# Antibody Fv designs against a Thioalkalivibrio cupin

Target, cupin from Thioalkalivibrio: MRVITQNEHEFHPMGSDSDLEVCMVREAENGGISGFIRIRKGATLPRHRHIDAEETYMIKGRMDLGDGRIAQAGDYLVMDPDEVHEMVAMEDSLFFVTAHKGVEWL

Starting Fv, numbered sequentially along each chain: VH: EVQLQESGPGLVKPSQSLSLTCTVTGYSMTSVYPWNWLRQLPGNKLEWMGYIFFGFLLAYNPSLKRRISITRDTSKNQFFLQLNSVTTEDTATYYCARGFGKKKLGQDYWGQGTSVTVSS VL: DIQMTQTTSSLSASLGDRVTISCRASQDIKNKLNWYQQKPDGTVKLLIYYANNLQSGVPSRFSGSGSGTDYSLTISNLDQDDIATYFCQQVNSFFYTFGGGTKLEIK

This is the structural model for those sequences.
């Protein structure tokens, strides 16, 4: 059993701005990735393609999913392989993601 | 001191795939740095090709139109470029480089560069 | 995408001179601009990051300035080691782009 405590969480910018940050908690070379995404109100998770299926759990905030739906705290999302989307934070948001492979920015 | 070294074939035939390896020494690849590929085309044209960050965040230059794949192997402290369906327009000097980890402000350490010619 | 323009492709100057190399972006890049030096042997070195920050180990005779769409690299007291091609790069997007380069020759 491996425990990564909340105090051990280190967030790093995903781009040149601090509005979109990632905290990786698992990276296995053949076994996938897990991490937390933190995004400020009004910021966009830019258009991207999922290389493999991704499971997402909303911890905090509200995200506009780009298709008229809104995800909020407590919601569970599944993205299919090759799915393309962008999302906009309606509030300061935090979510957990896990996938076998990551995403490609578009 | 961080050092990066490109390796791979210097000659590739059109329509084949170009594969290059970057070997990193003096620093662990498991750190929070983006690992980049770049190239210099004829006429001094520097082009950023893409990076891999954390093993899962990929950014590619759209001009490469999904012909590009960047992967890494942290156990070997190496990362890789694959460019599919090459043409003579892909003849260039190829560089690998480490990006600034925290702010992604470009590339602070570059490899020496390796010349690749695409020709029959 | 963001286009970067270095209108001067080559520049000739004397030892000890001060030169300024210009770079223009097609849109505001919010000071997210780097300068690189490429020596004749092909090796590349970061000089300036985020418009005006000097990279560790780079002589203080190099400086960067500018904002918005217009940026400059100034090299004071030119030295033989400064024979190189200088490139600007925007890092405002996930998609970095470079200027066409300015080749500096010293007489």
């Amino acid at each position: 059993m491996r425990v990564i405590t909340q105090n051990e969480h280190e967030f790093h910018p995903m781009g040149s701005d601090s509005d979109l940050e990632v905290c990786m908690v698992r990276e296995a070379e053949n076994g996938g990735i897990s991490g937390f995404i933190r995004i400020r109100k009004g910021a966009t998770l830019p258009r991207h393609r999922h290389i493999d299926a991704e499971e997402t759990y909303m911890i905090k905030g509200r995200m506009d999913l780009g298709d008229g739906r809104i995800a909020q705290a407590g919601d569970y999302l599944v993205m299919d392989p090759d799915e393309v989307h962008e999302m906009v934070a309606m509030e300061d948001s935090l979510f957990f993601v896990t996938a076998h492979k990551g995403v490609e920015w578009l | 001191e961080v050092q990066l070294q490109e390796s791979g074939p210097g000659l590739v035939k059109p329509s084949q795939s170009l594969s290059l390896t970057c070997t990193v020494t003096g620093y662990s690849m498991t750190s929070v740095y983006p690992w980049n590929w770049l190239r210099q085309l004829p006429g001094n044209k520097l082009e950023w090709m893409g990076y891999i960050f954390f093993g899962f965040l990929l950014a590619y230059n759209p001009s490469l139109k999904r012909r590009i794949s960047i992967t890494r192997d942290t156990s070997k402290n190496q990362f890789f470029l694959q460019l599919n369906s090459v043409t003579t327009e892909d003849t260039a000097t190829y560089y690998c480089a480490r990006g600034f980890g925290k702010k992604k402000l470009g590339q602070d350490y570059w490899g020496q560069g390796t010349s690749v010619t695409v020709s029959s | 995408d963001i286009q970067m323009t270095q209108t001067t492709s080559s520049l000739s100057a004397s030892l000890g001179d001060r030169v300024t190399i210009s770079c223009r972006a097609s849109q505001d890049i919010k000071n997210k601009l780097n300068w690189y030096q490429q020596k004749p042997d092909g090796t590349v070195k970061l000089l300036i990051y985020y418009a005006n920050n000097l990279q560790s180990g780079v002589p203080s005779r190099f400086s960067g300035s500018g904002s918005g769409t217009d940026y400059s690299l100034t090299i004071s007291n030119l030295d033989q080691d400064d024979i190189a091609t200088y490139f600007c790069q925007q890092v405002n997007s996930f998609f970095y782009t470079f200027g066409g380069g300015t080749k500096l020759e010293i007489k």

All structures and binding outcomes here come from computer prediction, and none has been measured in an experiment.

## CDR-H2 and the target's C-terminal strand

Step 1 is VH L58W. The short version: likely much worse binding. In the baseline, VH Leu58 forms backbone hydrogen bonds with target Val103 and Trp105, as in a β-sheet, while resting against Glu104. The tryptophan variant cannot be placed on the target with confidence. Its bulky indole may keep the two backbones from lining up.

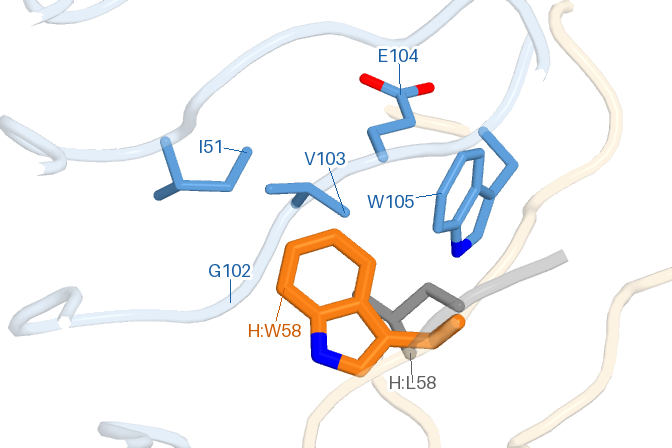
VH L58W near target Val103, Glu104 and Trp105, with the old side chain gray, the new one orange and target residues blue. The close-ups each come from a single predicted structure, whose polar contacts are dashed; a bond that most other predictions lack is treated as absent in the text.

Step 2 is VH F56L. With this mutation, the binder is predicted to grip the target worse. VH Phe56 lies against target Met24, Ile33 and Gly102, and its backbone hydrogen-bonds to that of Val103. With leucine, no reliable pose emerges. Leucine is still hydrophobic, but it probably covers this patch less well than a broad, flat ring.

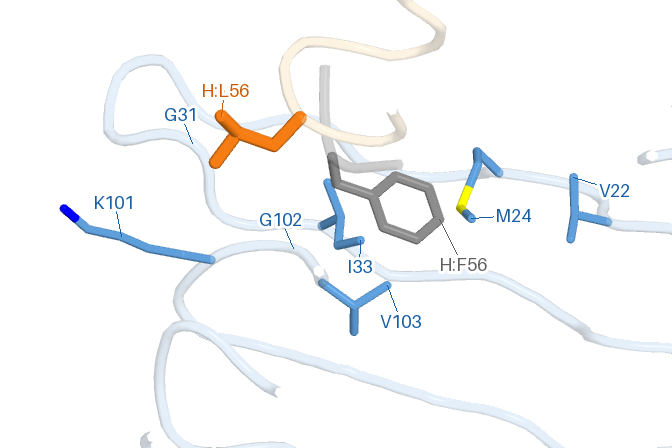
VH F56L with target Met24, Ile33, Gly102 and Val103.

Step 3 is VH F56E, and the predicted call is much worse. The contacts of VH Phe56 give way to an uncertain binding mode. Glutamate would bring a charge up against target Met24 and Ile33, whose nonpolar side chains cannot replace the water a carboxylate sheds on burial. That may be why it fares worse than leucine.

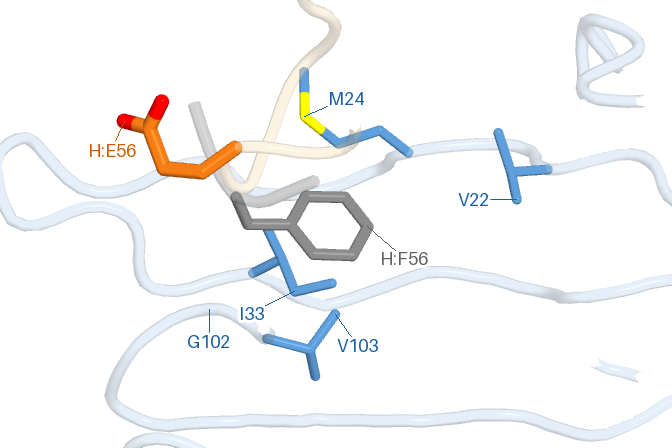
VH F56E beside target Val22, Met24 and Ile33.

Step 4, VH L57P, leaves the predicted hold on the target looser than the baseline's. VH Leu57 touches target Met14 and Trp105, whereas the proline variant has no dependable placement. Proline lacks leucine's reach, and its ring may also distort the backbone between VH Phe56 and Leu58, both of which hydrogen-bond to the target strand.

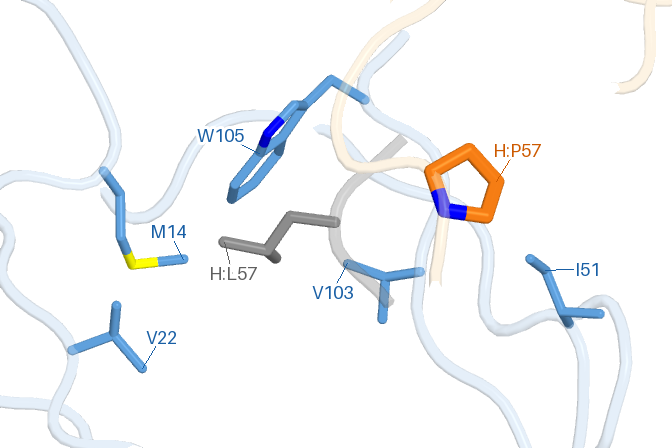
VH L57P laid onto the baseline's pose, with target Met14, Val103 and Trp105.

Step 5 is VH Y60F. The short version: likely no change in binding, so the baseline keeps its tyrosine. VH Tyr60 rests against target Glu104, and phenylalanine does the same. The two differ only by a hydroxyl, which suggests that the ring makes the useful contact.

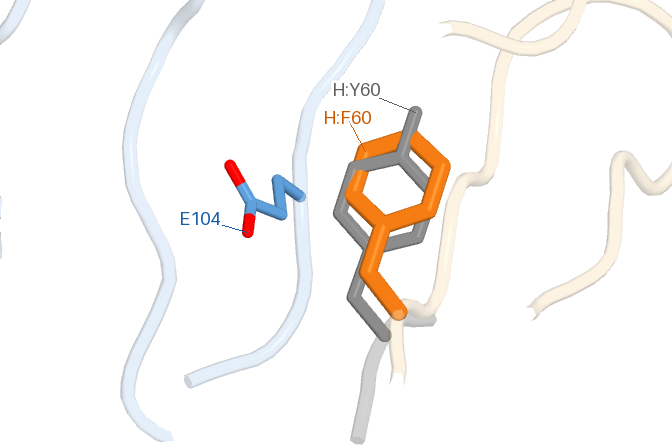
VH Y60F next to target Glu104.

Step 6 is VH Y60D. With aspartate here, the binder is expected to grip worse. The ring that meets target Glu104 is gone, and the position of the Fv becomes unclear. Losing that surface is a plausible cause, perhaps compounded by setting one negative charge near another.

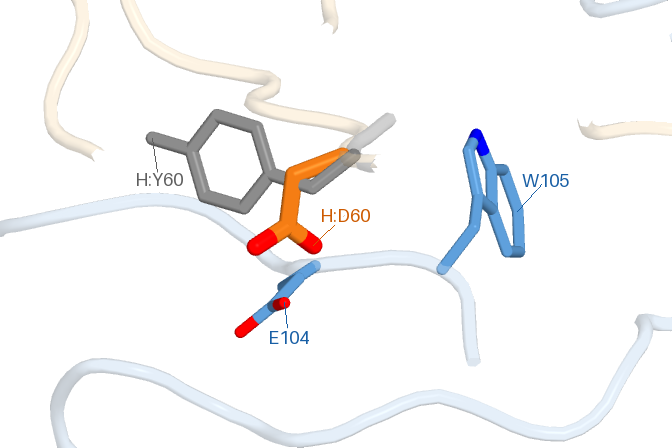
VH Y60D laid onto the baseline's pose, with target Glu104 and Trp105.

## CDR-H3 near the target's N-terminal segment

Step 7 is VH K102L, and the computed call is worse. VH Lys102 only grazes target Pro13, yet the leucine variant has no well-defined pose. So light a contact does not explain the result. A nonpolar side chain is no automatic gain, even beside a nonpolar target residue.

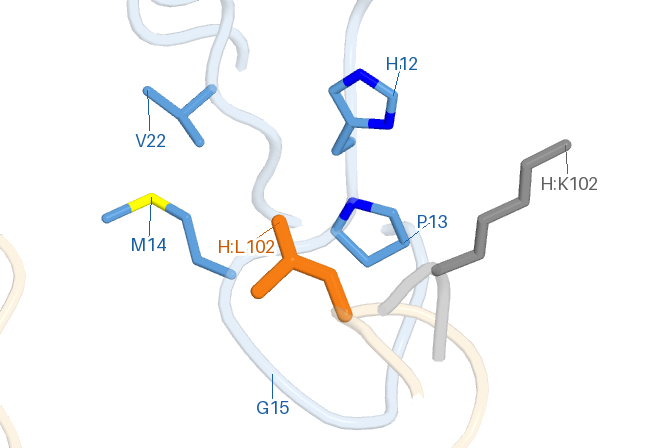
VH K102L laid onto the baseline's pose, with target His12, Pro13, Met14 and Gly15.

## CDR-H2 along the strand and near target Glu27

Step 8, VH L58G, leaves the modelled hold far looser than the baseline's. Glycine could in principle keep the backbone hydrogen bonds that VH Leu58 makes to target Val103 and Trp105, but the complex is no longer predicted with confidence. Removing the side chain takes away the surface facing Glu104 and probably makes the segment too flexible. Together with L58W, this points to a need for a mid-sized side chain.

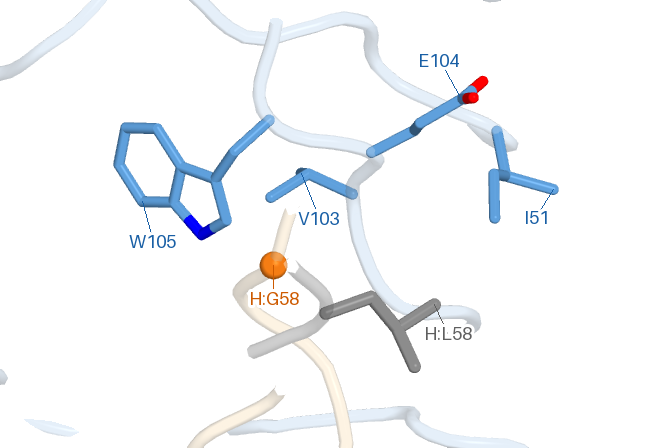
VH L58G alongside target Val103, Glu104 and Trp105.

Step 9 is VH Y60T. The short version: likely worse binding. The contact between VH Tyr60 and target Glu104 is replaced by an unresolved pose. Threonine is uncharged, so repulsion cannot be the whole story at this position. Loss of the aromatic ring fits both this result and Y60D, and also accounts for phenylalanine being tolerated.

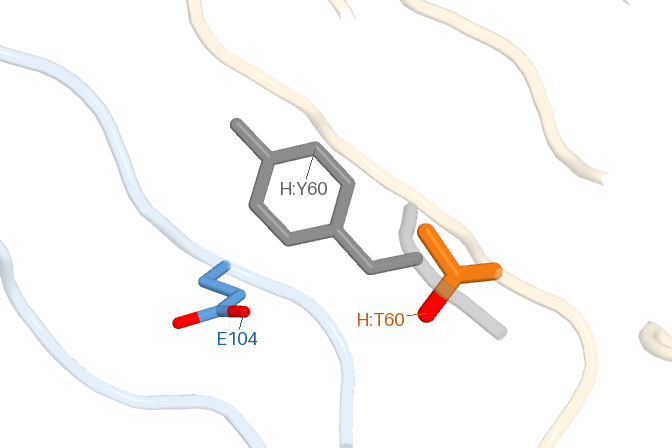
VH Y60T next to target Glu104.

Step 10 is VH G55T. With this mutation, the predicted grip is worse. VH Gly55 just brushes target Glu27, and the threonine variant settles into no clear position. Threonine branches right next to the backbone, which may crowd this spot or strain the loop.

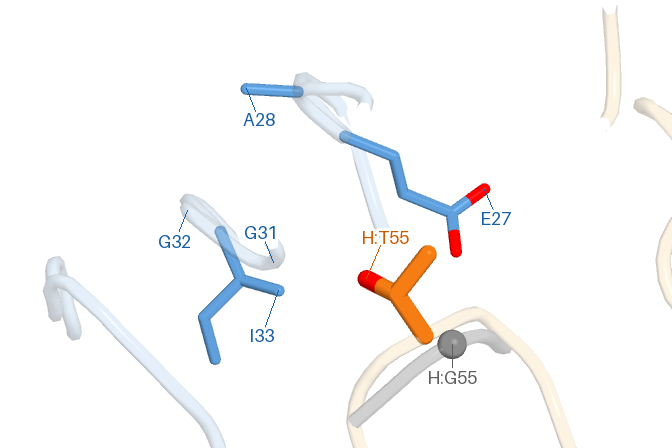
VH G55T near target Glu27, Ala28 and Ile33.

Step 11 is VH L57Y, and the predicted call is much worse. Where VH Leu57 fits against target Met14 and Trp105, tyrosine gives no trustworthy arrangement. Its rigid ring may be too long for the space, and its hydroxyl would be poorly served by largely nonpolar surroundings.

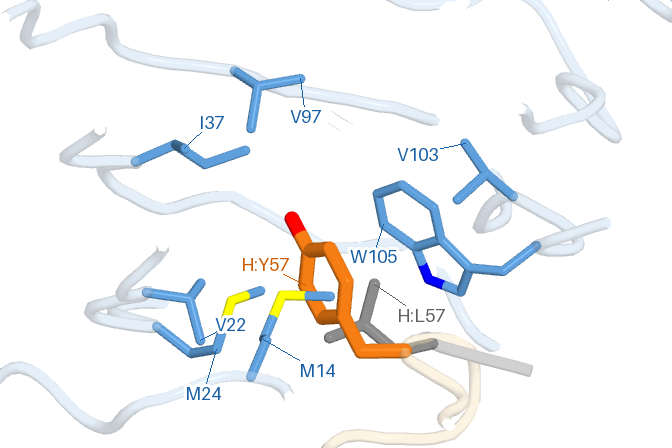
VH L57Y among target Met14, Val22, Ile37, Val103 and Trp105.

Step 12, VH A59F, leaves the expected hold looser than the baseline's. VH Ala59 makes only glancing contact with target Trp105. A phenyl ring might seem a natural partner for that indole, but the variant's placement is uncertain. There may be too little room for a ring so close to the paired backbones.

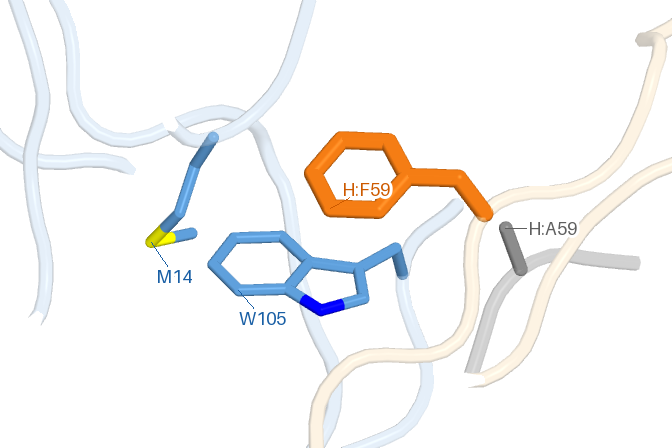
VH A59F with target Met14 and Trp105.

Step 13 is VH L57T. The short version: likely worse binding. No firm pose replaces the one in which VH Leu57 meets target Met14 and Trp105. Threonine generally suits extended backbones, but it is shorter and more polar than leucine, and probably leaves this hydrophobic space underfilled.

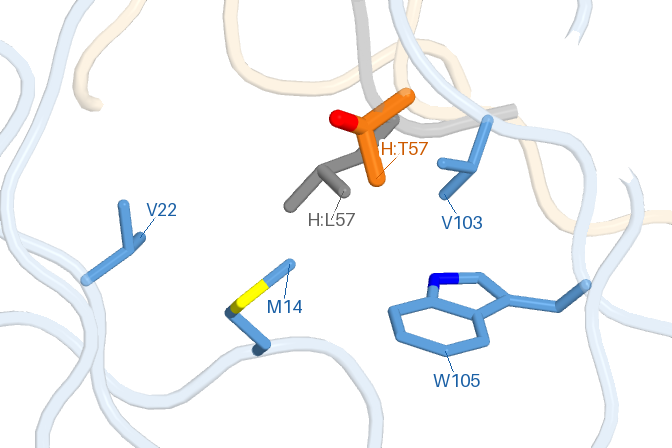
VH L57T with target Met14, Val22, Val103 and Trp105.

Step 14 is VH L57W. With tryptophan, the binder is modelled to grip far worse. The fit of VH Leu57 against target Met14 and Trp105 again gives way to an ill-defined complex. Proline and threonine are setbacks here, and the two aromatics are larger ones. This suggests a space matched to leucine, where overfilling costs more than underfilling.

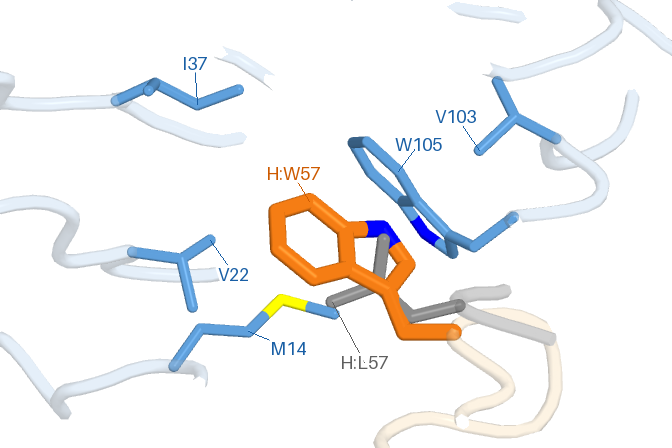
VH L57W among target Met14, Val22, Ile37, Val103 and Trp105.

Step 15 is VH G55A. The predicted call is better, and this design becomes the baseline. Where glycine only skims target Glu27, VH Ala55 sits against it and forms a backbone hydrogen bond to it. The neighbours gain too: VH Phe54 now reaches target Glu27, and VH Phe56 adds nonpolar contact with target Met14 and Val103. A methyl group may steady the loop and fill a small gap that threonine's branched side chain does not fit.

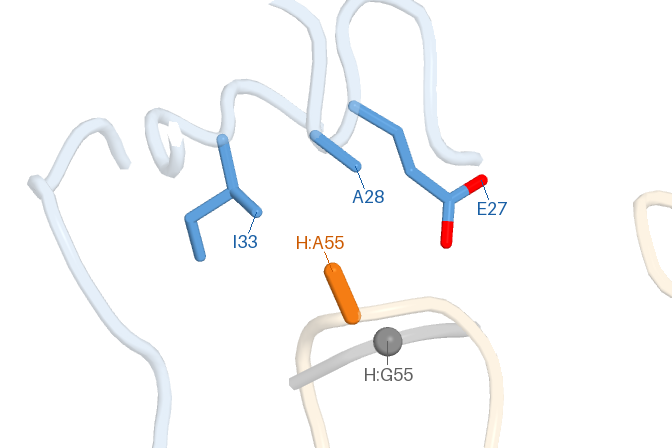
VH G55A near target Glu27, Ala28 and Ile33.

Step 16 applies VH F56L to the baseline that now carries G55A, and leaves the predicted hold far looser. In this baseline, VH Phe56 contacts target Met14, Met24, Ile33, Ile37, Gly102 and Val103, and keeps its backbone hydrogen bond to Val103. Leucine again yields no reliable pose. The drop is larger than in step 2, plausibly because the ring is more fully engaged and there is more to lose.

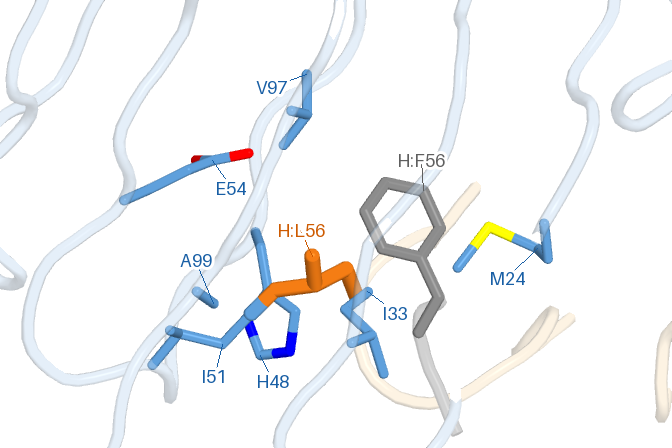
VH F56L with target Met24, Ile33, Ile51 and Val97.

## CDR-H1 and target Met14

Step 17 is VH P34F, also made on the G55A baseline. The short version: likely much better binding, and the mutation is kept. VH Pro34 has no consistent contact with the target, whereas VH Phe34 lies against target Met14. Methionine's flexible, sulfur-containing side chain is a good partner for an aromatic ring.

Elsewhere, VH Tyr51 gains a hydrogen bond to target Trp105, and VH Phe53 now lies against both target Met14 and Val22. The new ring probably completes a hydrophobic cluster around Met14, although removing proline's backbone constraint could also contribute.

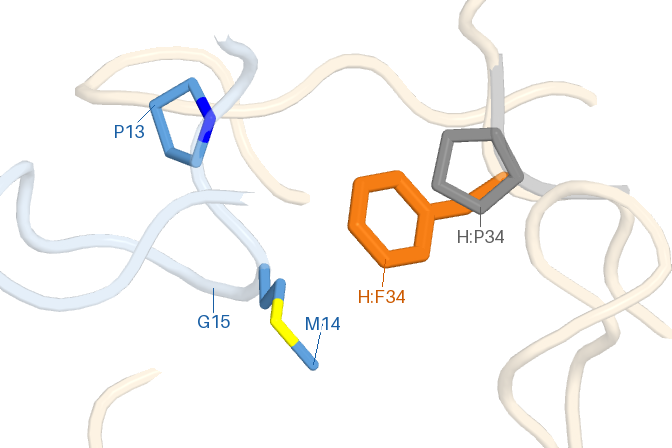
VH P34F with target Pro13, Met14 and Gly15.

## The resulting interface

The best design overall carries VH G55A+P34F. It is predicted to bind far better than the starting Fv, and its interface is modelled with confidence.

Final Fv: VH: EVQLQESGPGLVKPSQSLSLTCTVTGYSMTSVYFWNWLRQLPGNKLEWMGYIFFAFLLAYNPSLKRRISITRDTSKNQFFLQLNSVTTEDTATYYCARGFGKKKLGQDYWGQGTSVTVSS VL: DIQMTQTTSSLSASLGDRVTISCRASQDIKNKLNWYQQKPDGTVKLLIYYANNLQSGVPSRFSGSGSGTDYSLTISNLDQDDIATYFCQQVNSFFYTFGGGTKLEIK

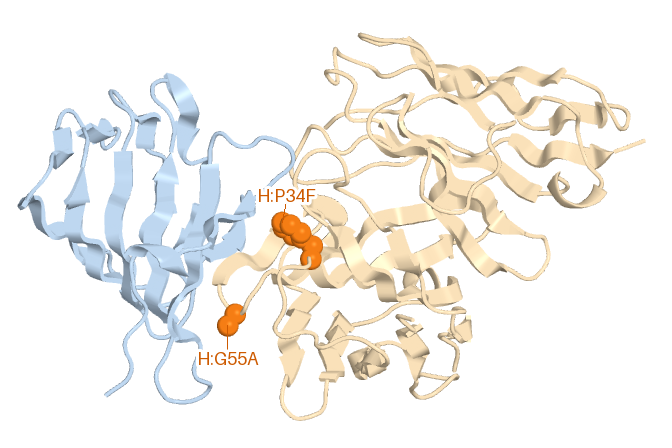
The whole final complex, with the target pale blue, the binder pale orange and the side chains that differ from the start as orange spheres.

## What this target wants

The predictions favor a binder that pairs its backbone with the target's Val103–Trp105 strand and covers the adjoining hydrophobic surface of Met14, Val22, Met24, Ile33 and Ile37. CDR-H2 does most of this work. Its preferred residues are phenylalanine at VH 56 for the broad nonpolar patch, leucine at VH 57 against target Met14 and Trp105, and leucine at VH 58 along the strand. VH 60 appears to need an aromatic ring against target Glu104, with or without a hydroxyl.

Small residues are favored on either side: alanine at VH 55 beside target Glu27, and alanine at VH 59 beside target Trp105. Added bulk pays off at VH 34, where phenylalanine reaches target Met14 from a previously unused position. Lysine is preferred over leucine at VH 102, and in the final model it rests on target Pro13 and forms a backbone hydrogen bond with Gly15.

Other modelled contacts are not tested by mutation. They include VH Phe53 and Phe54 on the hydrophobic surface, VL Phe94 against target Pro46 and Trp105, and salt bridges from VH Arg72 to target Glu27 and from VL Lys32 to target Asp17.

The predictions argue against large aromatics at VH 57, 58 and 59, against proline or threonine at VH 57, and against glycine at VH 58. They also disfavor threonine at VH 55, a smaller or charged residue at VH 56, and loss of the ring at VH 60.